User: The target is a toxin from a Lentimicrobiaceae bacterium, with this sequence: MFDLIFSKKAVDDLAEIWKYTANKWSIKQAEDYYSIIISSCRKISTNPFLYGTKYNEIIEGLFGCRIKEHVVFYKIENDKILVIRILHGRMDFKNNLG

The starting design is an 80-residue minibinder: MKLIVDKKYTEVTLIENGVEEVFLLESSYEDNGFTVYVYRNPDAEEESEAIREVVFLRGHAFISQPSGDFPLRLVEYVKR

A model of the two together, with the target as the first chain:
């Protein structure tokens, strides 16, 4: 199993997703969605090459895995998974990652 | 790895492979709307091993590496 580590911006992304979901829908829905995102990140860490799609056109070595309305962007470094960002699927990935 | 934190966030115990390491709250600061808790192991021999920065978010803890660098490691924690 790969160690799962998060960039500071990725932690910020998680907090913003929770706040947005809670304000727009409900606290329960925010907790549920947060839990889905976290469990999916743990699933990625079990087999990161299997669950991810390559996004080399944005950043060399970048992977992305869609989770409902968001894409978890990560890199694989040795025995670690670095989650770089968690962006809404309708965002400009190049502009937000580049 | 597991983290045990007291109710006032003044002490964390990091447990890895059956080894416990105790850190005491030294300071905190705000970063992008988060409170970052800075803990110090008073018994650490090297400064690079003495400090951990921790963000608590929605039942999880994101903890800095021993070198004190980003990124943050996701760990489970228990409140006691």
């Amino acid at each position: 199993m790969f160690d799962l580590i998060f960039s500071k911006k990725a932690v910020d992304d998680l907090a913003e997703i929770w706040k947005y979901t809670a304000n727009k829908w409900s606290i329960k829905q925010a907790e549920d969605y947060y839990s889905i995102i976290i469990s999916s990140c743990r699933k990625i860490s079990t087999n990161p090459f299997l669950y991810g799609t390559k996004y080399n056109e944005i950043i060399e070595g970048l992977f992305g895995c869609r989770i409902k309305e968001h894409v978890v962007f990560y890199k694989i470094e040795n025995d670690k998974i670095l989650v770089i960002r968690i962006l809404h699927g309708r965002m400009d990935f190049k502009n937000n990652l580049g | 790895m597991k983290l045990i934190v007291d109710k006032k966030y003044t002490e964390v115990t990091l447990i890895e492979n059956g080894v416990e390491e105790v850190f005491l709250l030294e300071s905190s600061y705000e970063d992008n709307g988060f409170t970052v808790y800075v803990y110090r192991n008073p018994d650490a021999e090297e400064e690079s091993e003495a400090i951990r920065e921790v963000v608590f978010l929605r039942g999880h803890a994101f903890i800095s590496q021993p070198s004190g660098d980003f990124p943050l490691r996701l760990v489970e924690y228990v409140k006691r």

How does it sit on the target?

Model: Every structure and effect described here comes from computational prediction, with nothing measured. The binder strand carrying P71 to L74 runs alongside a target strand, and binder L72 makes a backbone hydrogen bond with target F6. Binder F34, L57, H60 and F62 cover a largely hydrophobic helical surface that includes target V11, L14, A15, Y34 and I38. Around it, binder D31, R58, R73 and E76 form salt bridges with target K8, E31, D3 and R42, respectively.

User: What do binder mutations F62L and F70W do together?

Model: F62 rests against target F6, V11 and L14, while the loop residue F70 has no steady contact. Affinity is expected to stay about the same. L62 retains only F6, but W70 reaches target K8 and V11, and several other contacts shift. The tryptophan may make up for the packing that the smaller leucine loses.

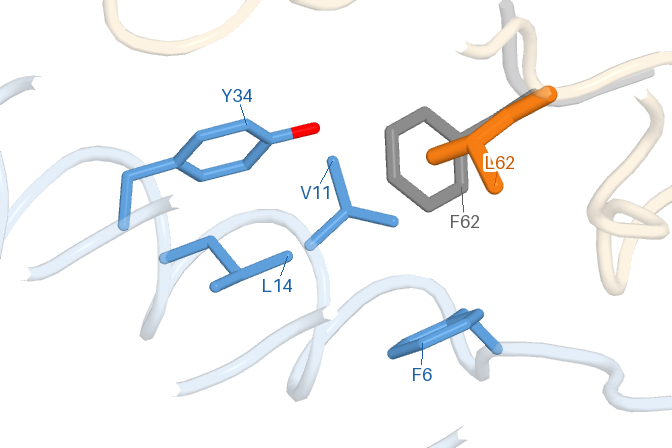
F62L beside target F6, V11, L14 and Y34, with the old side chain gray, the new one orange and target residues blue. Only one of the repeated predictions is pictured each time, with dashes for its possible hydrogen bonds; some don't hold up in repeat predictions, and the text doesn't count them.

User: What about F62Y with L72I?

Model: F62 sits on that hydrophobic patch, and L72 pairs with the backbone of target F6. This mutant is expected to reduce affinity, and it cannot be placed reliably on the target. Burying a hydroxyl could be costly, or isoleucine's branching could crowd the paired strands, but the two effects cannot be separated.

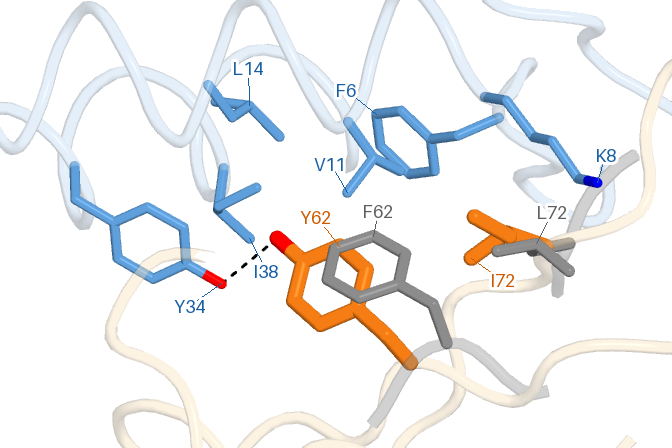
F62Y and L72I with target F6, K8, V11, L14, Y34 and I38.

User: And L57A with L74E?

Model: L57 touches target A15 and Y34, also bonding to the latter through its backbone, and L74 lies against target F6. Reduced affinity is expected, with no dependable binding arrangement. Both mutations plausibly remove hydrophobic packing, and glutamate would also bring a charge near F6.

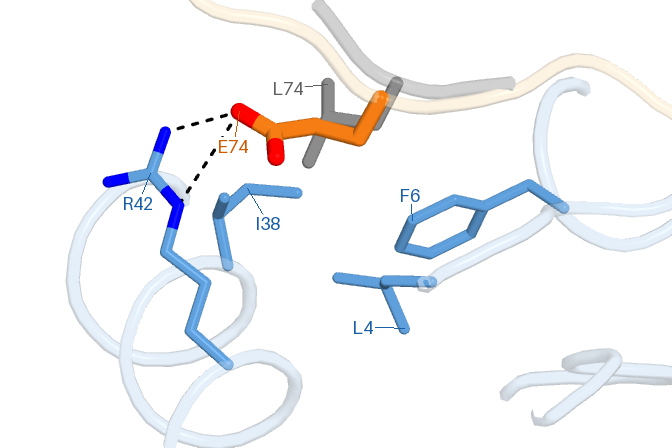
L74E with target L4, F6, I38 and R42.

User: How does H60N fare alone?

Model: H60 hydrogen-bonds to target Y34 and contacts both it and I38. The mutation should leave predicted affinity much as it is. N60 only grazes target Y34, I38 and R42, which suggests that the histidine's contacts contribute little here.

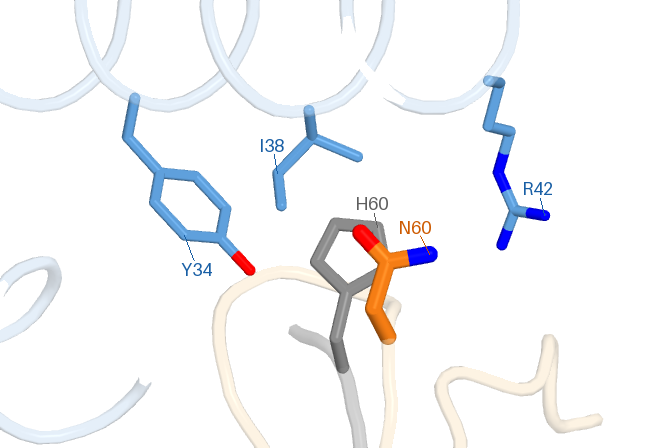
H60N beside target Y34, I38 and R42.

User: What happens with D31W and R73L?

Model: D31 forms a salt bridge with target K8, and R73 forms one with target D3 while touching I5. No real change in affinity is expected. Both bridges disappear, but W31 lies against target K8 and D12, and L73 keeps I5. Either the bridges are worth little or the new packing offsets their loss.

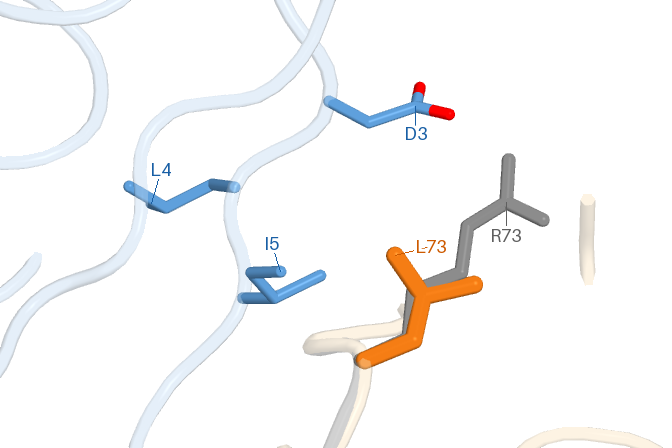
R73L with target D3, L4 and I5.

User: And the loop mutation R58P?

Model: R58 leans on target W18 and Y34 and pairs with E31. Expected affinity holds steady. P58 keeps only W18, binder L57 and H60 lose their hydrogen bonds to target Y34, and binder V55 picks up target V11. Those polar links appear dispensable in this design.

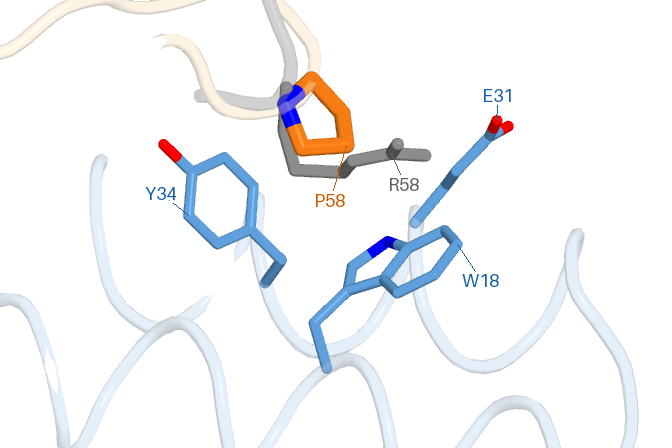
R58P near target W18, E31 and Y34.

User: What if R58T is combined with L74E?

Model: These replace the arginine on target W18, Y34 and E31 and the leucine on target F6. The pair is expected to reduce affinity, and the binder's position becomes uncertain. Since position 58 tolerates proline, glutamate near a hydrophobic surface is the likelier cause, though it is not isolated.

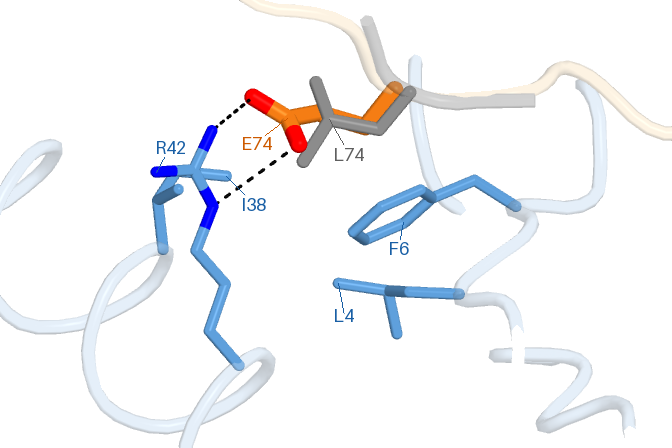
L74E among target L4, F6, I38 and R42.

User: And L57F with L74E?

Model: The original leucines contact target A15 and Y34 from position 57 and target F6 from position 74. Here too the prediction is reduced affinity, without a trustworthy structure. All three mutants containing L74E behave alike, pointing to the charge as their shared problem.

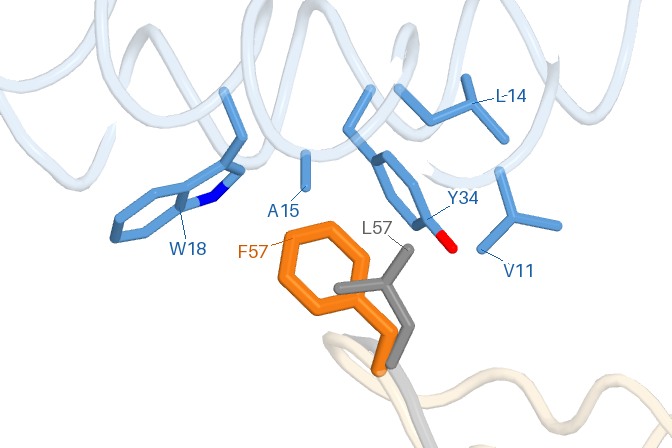
L57F with target V11, L14, A15, W18 and Y34.

User: What does L57M with R73E give?

Model: L57 meets target A15 and Y34, and R73 meets target D3 and I5. This mutant is expected to match the starting affinity, more or less. M57 preserves the leucine's contacts, while E73 loses the salt bridge but still touches I5. With both leucine and glutamate tolerated, position 73 seems not to need a positive charge.

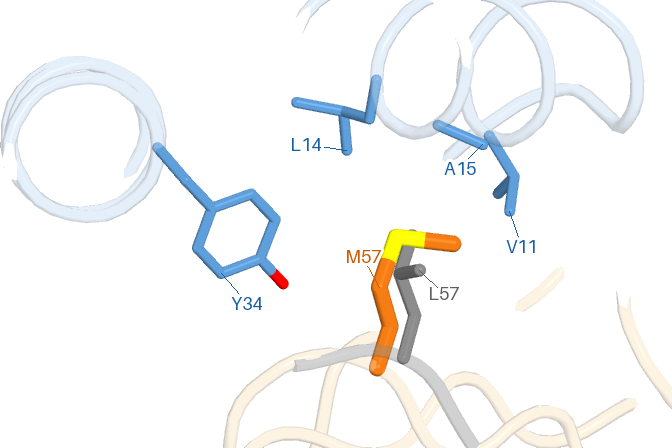
L57M beside target V11, L14, A15 and Y34.

User: How about L74F?

Model: L74 contacts target F6, and replacing it this way is expected to have little effect on affinity. F74 spreads across target L4, F6, I38 and R42 and makes a backbone hydrogen bond with L4. The site seems to have room for a larger hydrophobic group without rewarding the extra contacts.

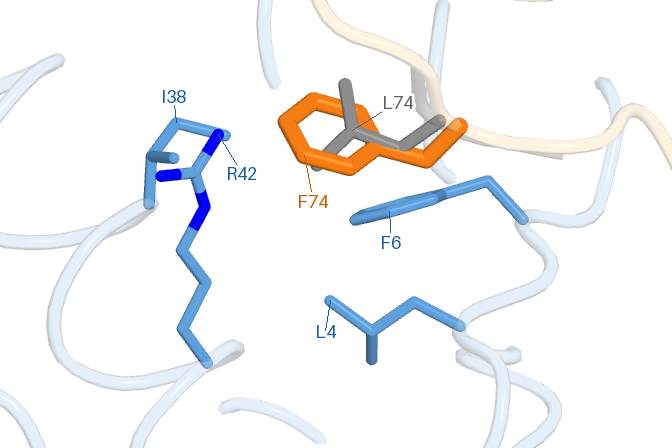
L74F with target L4, F6, I38 and R42.

User: And F34H with L57F?

Model: Binder F34 lies on target D12 and A15, and L57 on target A15 and Y34. Predicted affinity is essentially unchanged. H34 touches target V11 and hydrogen-bonds to D12, while F57 adds target W18. Both mutations may be neutral, or they may cancel. Nothing has been carried forward, so the start remains the best design so far.

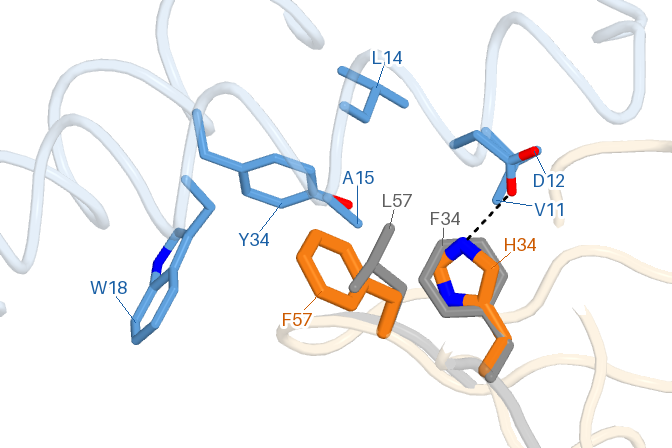
L57F and F34H with target V11, D12, L14, A15, W18 and Y34.

User: What does P71L do?

Model: P71 sits in the pairing strand, against target I5 and L82. Leucine here is expected to enhance affinity, and this mutant becomes the best design so far. L71 touches the same residues, and binder R58 loses its bridge to target E31, so the contacts do not explain the gain. Proline lacks a backbone NH and restricts backbone geometry, so leucine may simply suit a strand better.

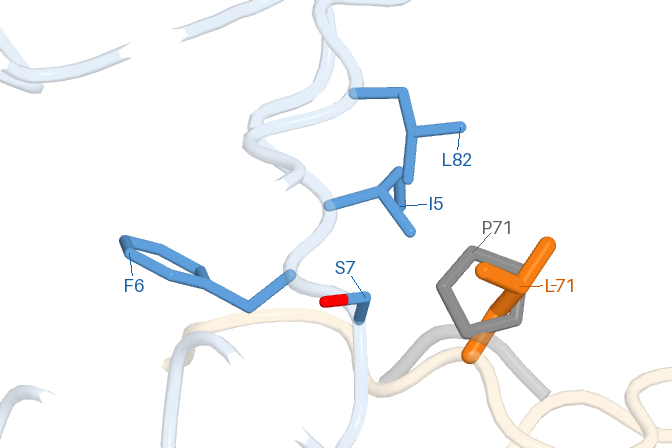
P71L beside target I5, F6, S7 and L82.

User: With L71 in place, what about F34L and L72Y?

Model: Binder F34 now touches target V11, D12 and A15, and L72 touches target K8 and V11 besides bonding to F6. Together the mutations are expected to enhance affinity greatly, and both are kept. L34 rests on V11 and A15, while Y72 holds the backbone bond and lies against K8. Binder L57 gains target L14, and binder D31 settles against K8, though close to the like charge of target D12. An aromatic ring along lysine's hydrocarbon stem and a smaller residue against the helix may improve the fit, but neither mutation can take the credit alone.

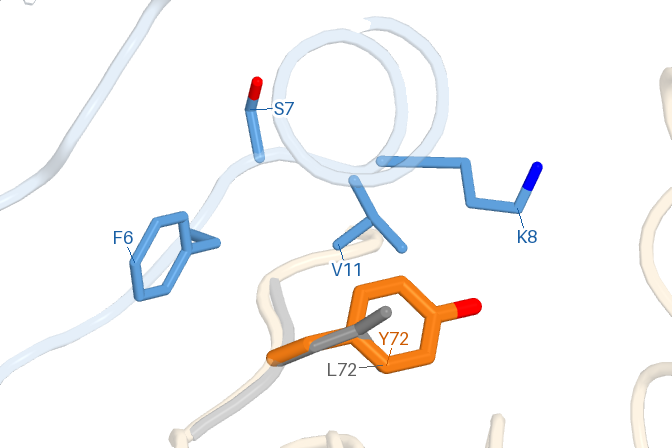
L72Y with target F6, S7, K8 and V11.

User: What if L57F and H60N are added to that?

Model: L57 contacts target L14, A15 and Y34, while H60 bonds to target Y34 and touches I38. Enhanced affinity is expected, making this the best design so far. F57 trades L14 for target W18, and N60 keeps the hydrogen bond while resting on the tyrosine instead of I38. The phenyl ring probably suits its two aromatic neighbors. Both mutations appear in neutral mutants of the starting design, so their value seems to depend on each other or on the mutations already kept.

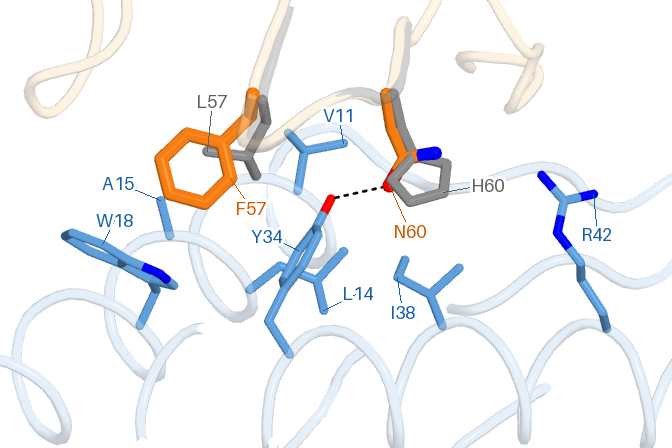
L57F and H60N with target V11, L14, A15, W18, Y34, I38 and R42.

User: What comes of restoring two original residues with L71P and Y72L?

Model: L71 lies on target I5 and L82, and Y72 bonds to target F6 and touches K8. The reversal is expected to reduce affinity. P71 keeps the same partners, and L72 keeps the backbone bond but loses K8. That lost packing and proline's backbone constraint may both contribute.

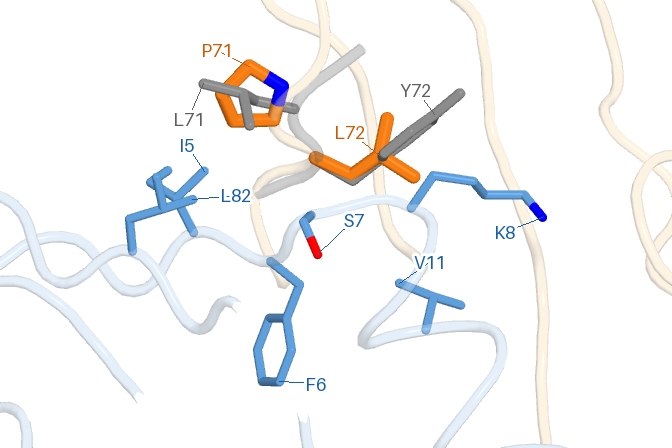
Y72L and L71P with target I5, F6, S7, K8, V11 and L82.

User: And L71Y with Y72W?

Model: Again the old residues cover target I5, L82 and K8 and bond to F6. A large reduction in affinity is expected. Y71 adds contacts with target F6 and S7, and W72 adds V11. Binder F70 now touches K8, while binder D31 loses its packing and salt bridge there. The bulkier rings may disturb the fit around K8; the bridge alone is a doubtful explanation, since the mutant containing D31W tolerates its loss.

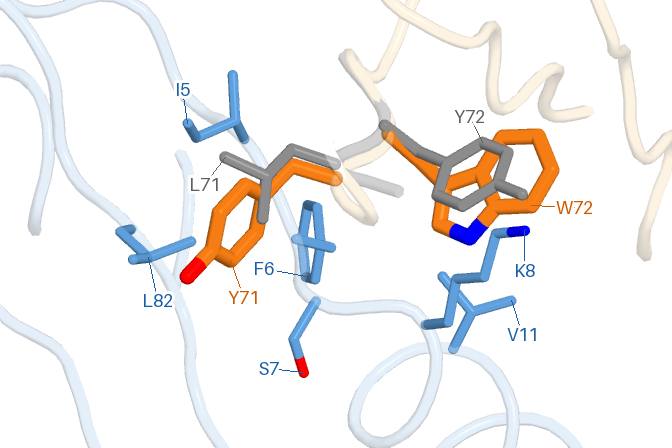
Y72W and L71Y with target I5, F6, S7, K8, V11 and L82.

User: How does D31S with F70G compare?

Model: D31 pairs with target K8 but sits near D12, and F70 only brushes target F6, S7 and K8. Expected affinity is about level with the best design so far, so neither mutation is kept. S31 hydrogen-bonds to K8, and G70 remains marginal. Losing the salt bridge may be balanced by the new hydrogen bonding and less repulsion from D12.

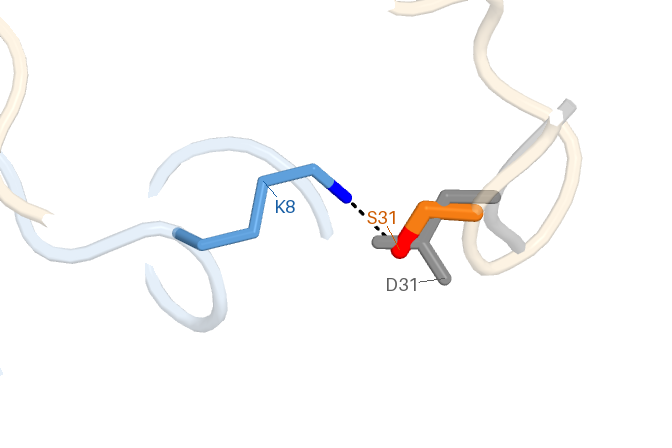
D31S beside target K8.

User: What about E45T with L71P?

Model: E45 is in a loop with no consistent target contact, and L71 touches target I5 and L82. This mutant is expected to reduce affinity sharply. T45 also lacks a steady partner and P71 keeps the leucine's, but binder L74 loses target I38 and binder E76 loses its bridge to target R42. Proline may shift the strand further along, although an effect of E45T cannot be excluded.

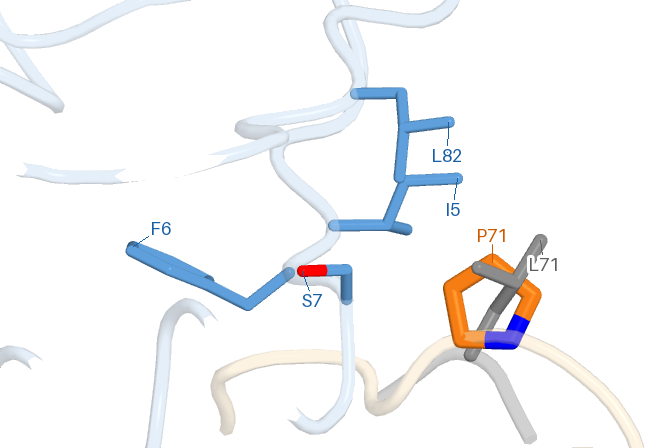
L71P with target I5, F6, S7 and L82.

User: And R58S with L74P?

Model: In the best design so far, R58 engages target W18, Y34 and E31, while L74 touches target F6, I38 and R42 and bonds to the backbone of L4. Affinity is expected to be greatly reduced. S58 scarcely reaches E31, and P74 contacts L4 and F6 without the backbone bond. Binder F57 and N60 also lose their hydrogen bonds to target Y34. Given that R58P is tolerated in the starting design, proline disrupting the strand pairing is the likelier reason, though serine may contribute.

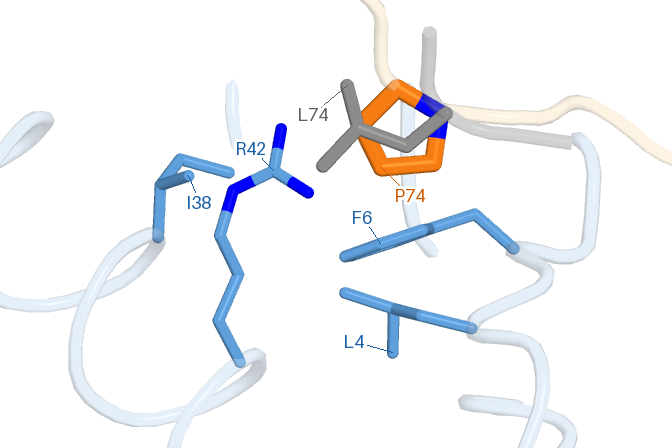
L74P with target L4, F6, I38 and R42.

User: Which design is best overall?

Model: It carries F34L, L57F, H60N, P71L and L72Y. Its interface is modelled with confidence, and its predicted affinity is far above the start's. Its sequence is: MKLIVDKKYTEVTLIENGVEEVFLLESSYEDNGLTVYVYRNPDAEEESEAIREVVFFRGNAFISQPSGDFLYRLVEYVKR

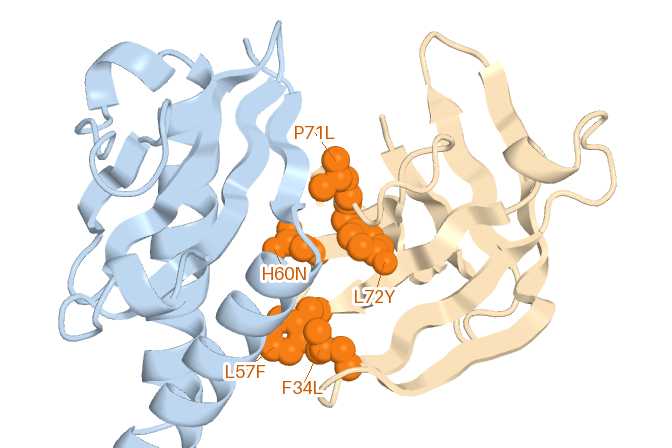
The whole final complex, with the target pale blue, the binder pale orange and side chains that differ from the start as orange spheres.

User: So what does this target want from a binder?

Model: The predictions favor a regular strand whose positions 72 and 74 pair with the backbone of target F6 and L4. Along it, they favor leucine at 71 against target I5 and L82, tyrosine at 72 against target K8, and a hydrophobic residue such as leucine or phenylalanine at 74. Over the helices, the preferred design keeps F62 on target F6, V11 and L14, and places a compact L34 on target V11 and A15. It sets an aromatic F57 against target W18 and Y34, with a polar N60 bonding to that tyrosine. Only the gain from L71 is isolated; the others come in pairs.

The salt bridges from binder positions 31, 58 and 73 look replaceable. The predictions disfavor proline at 71, mutants with proline or glutamate at 74, and the pairs F62Y with L72I and L71Y with Y72W. Touching more of the target does not by itself raise predicted affinity: backbone pairing and side chains that fit together seem to matter more.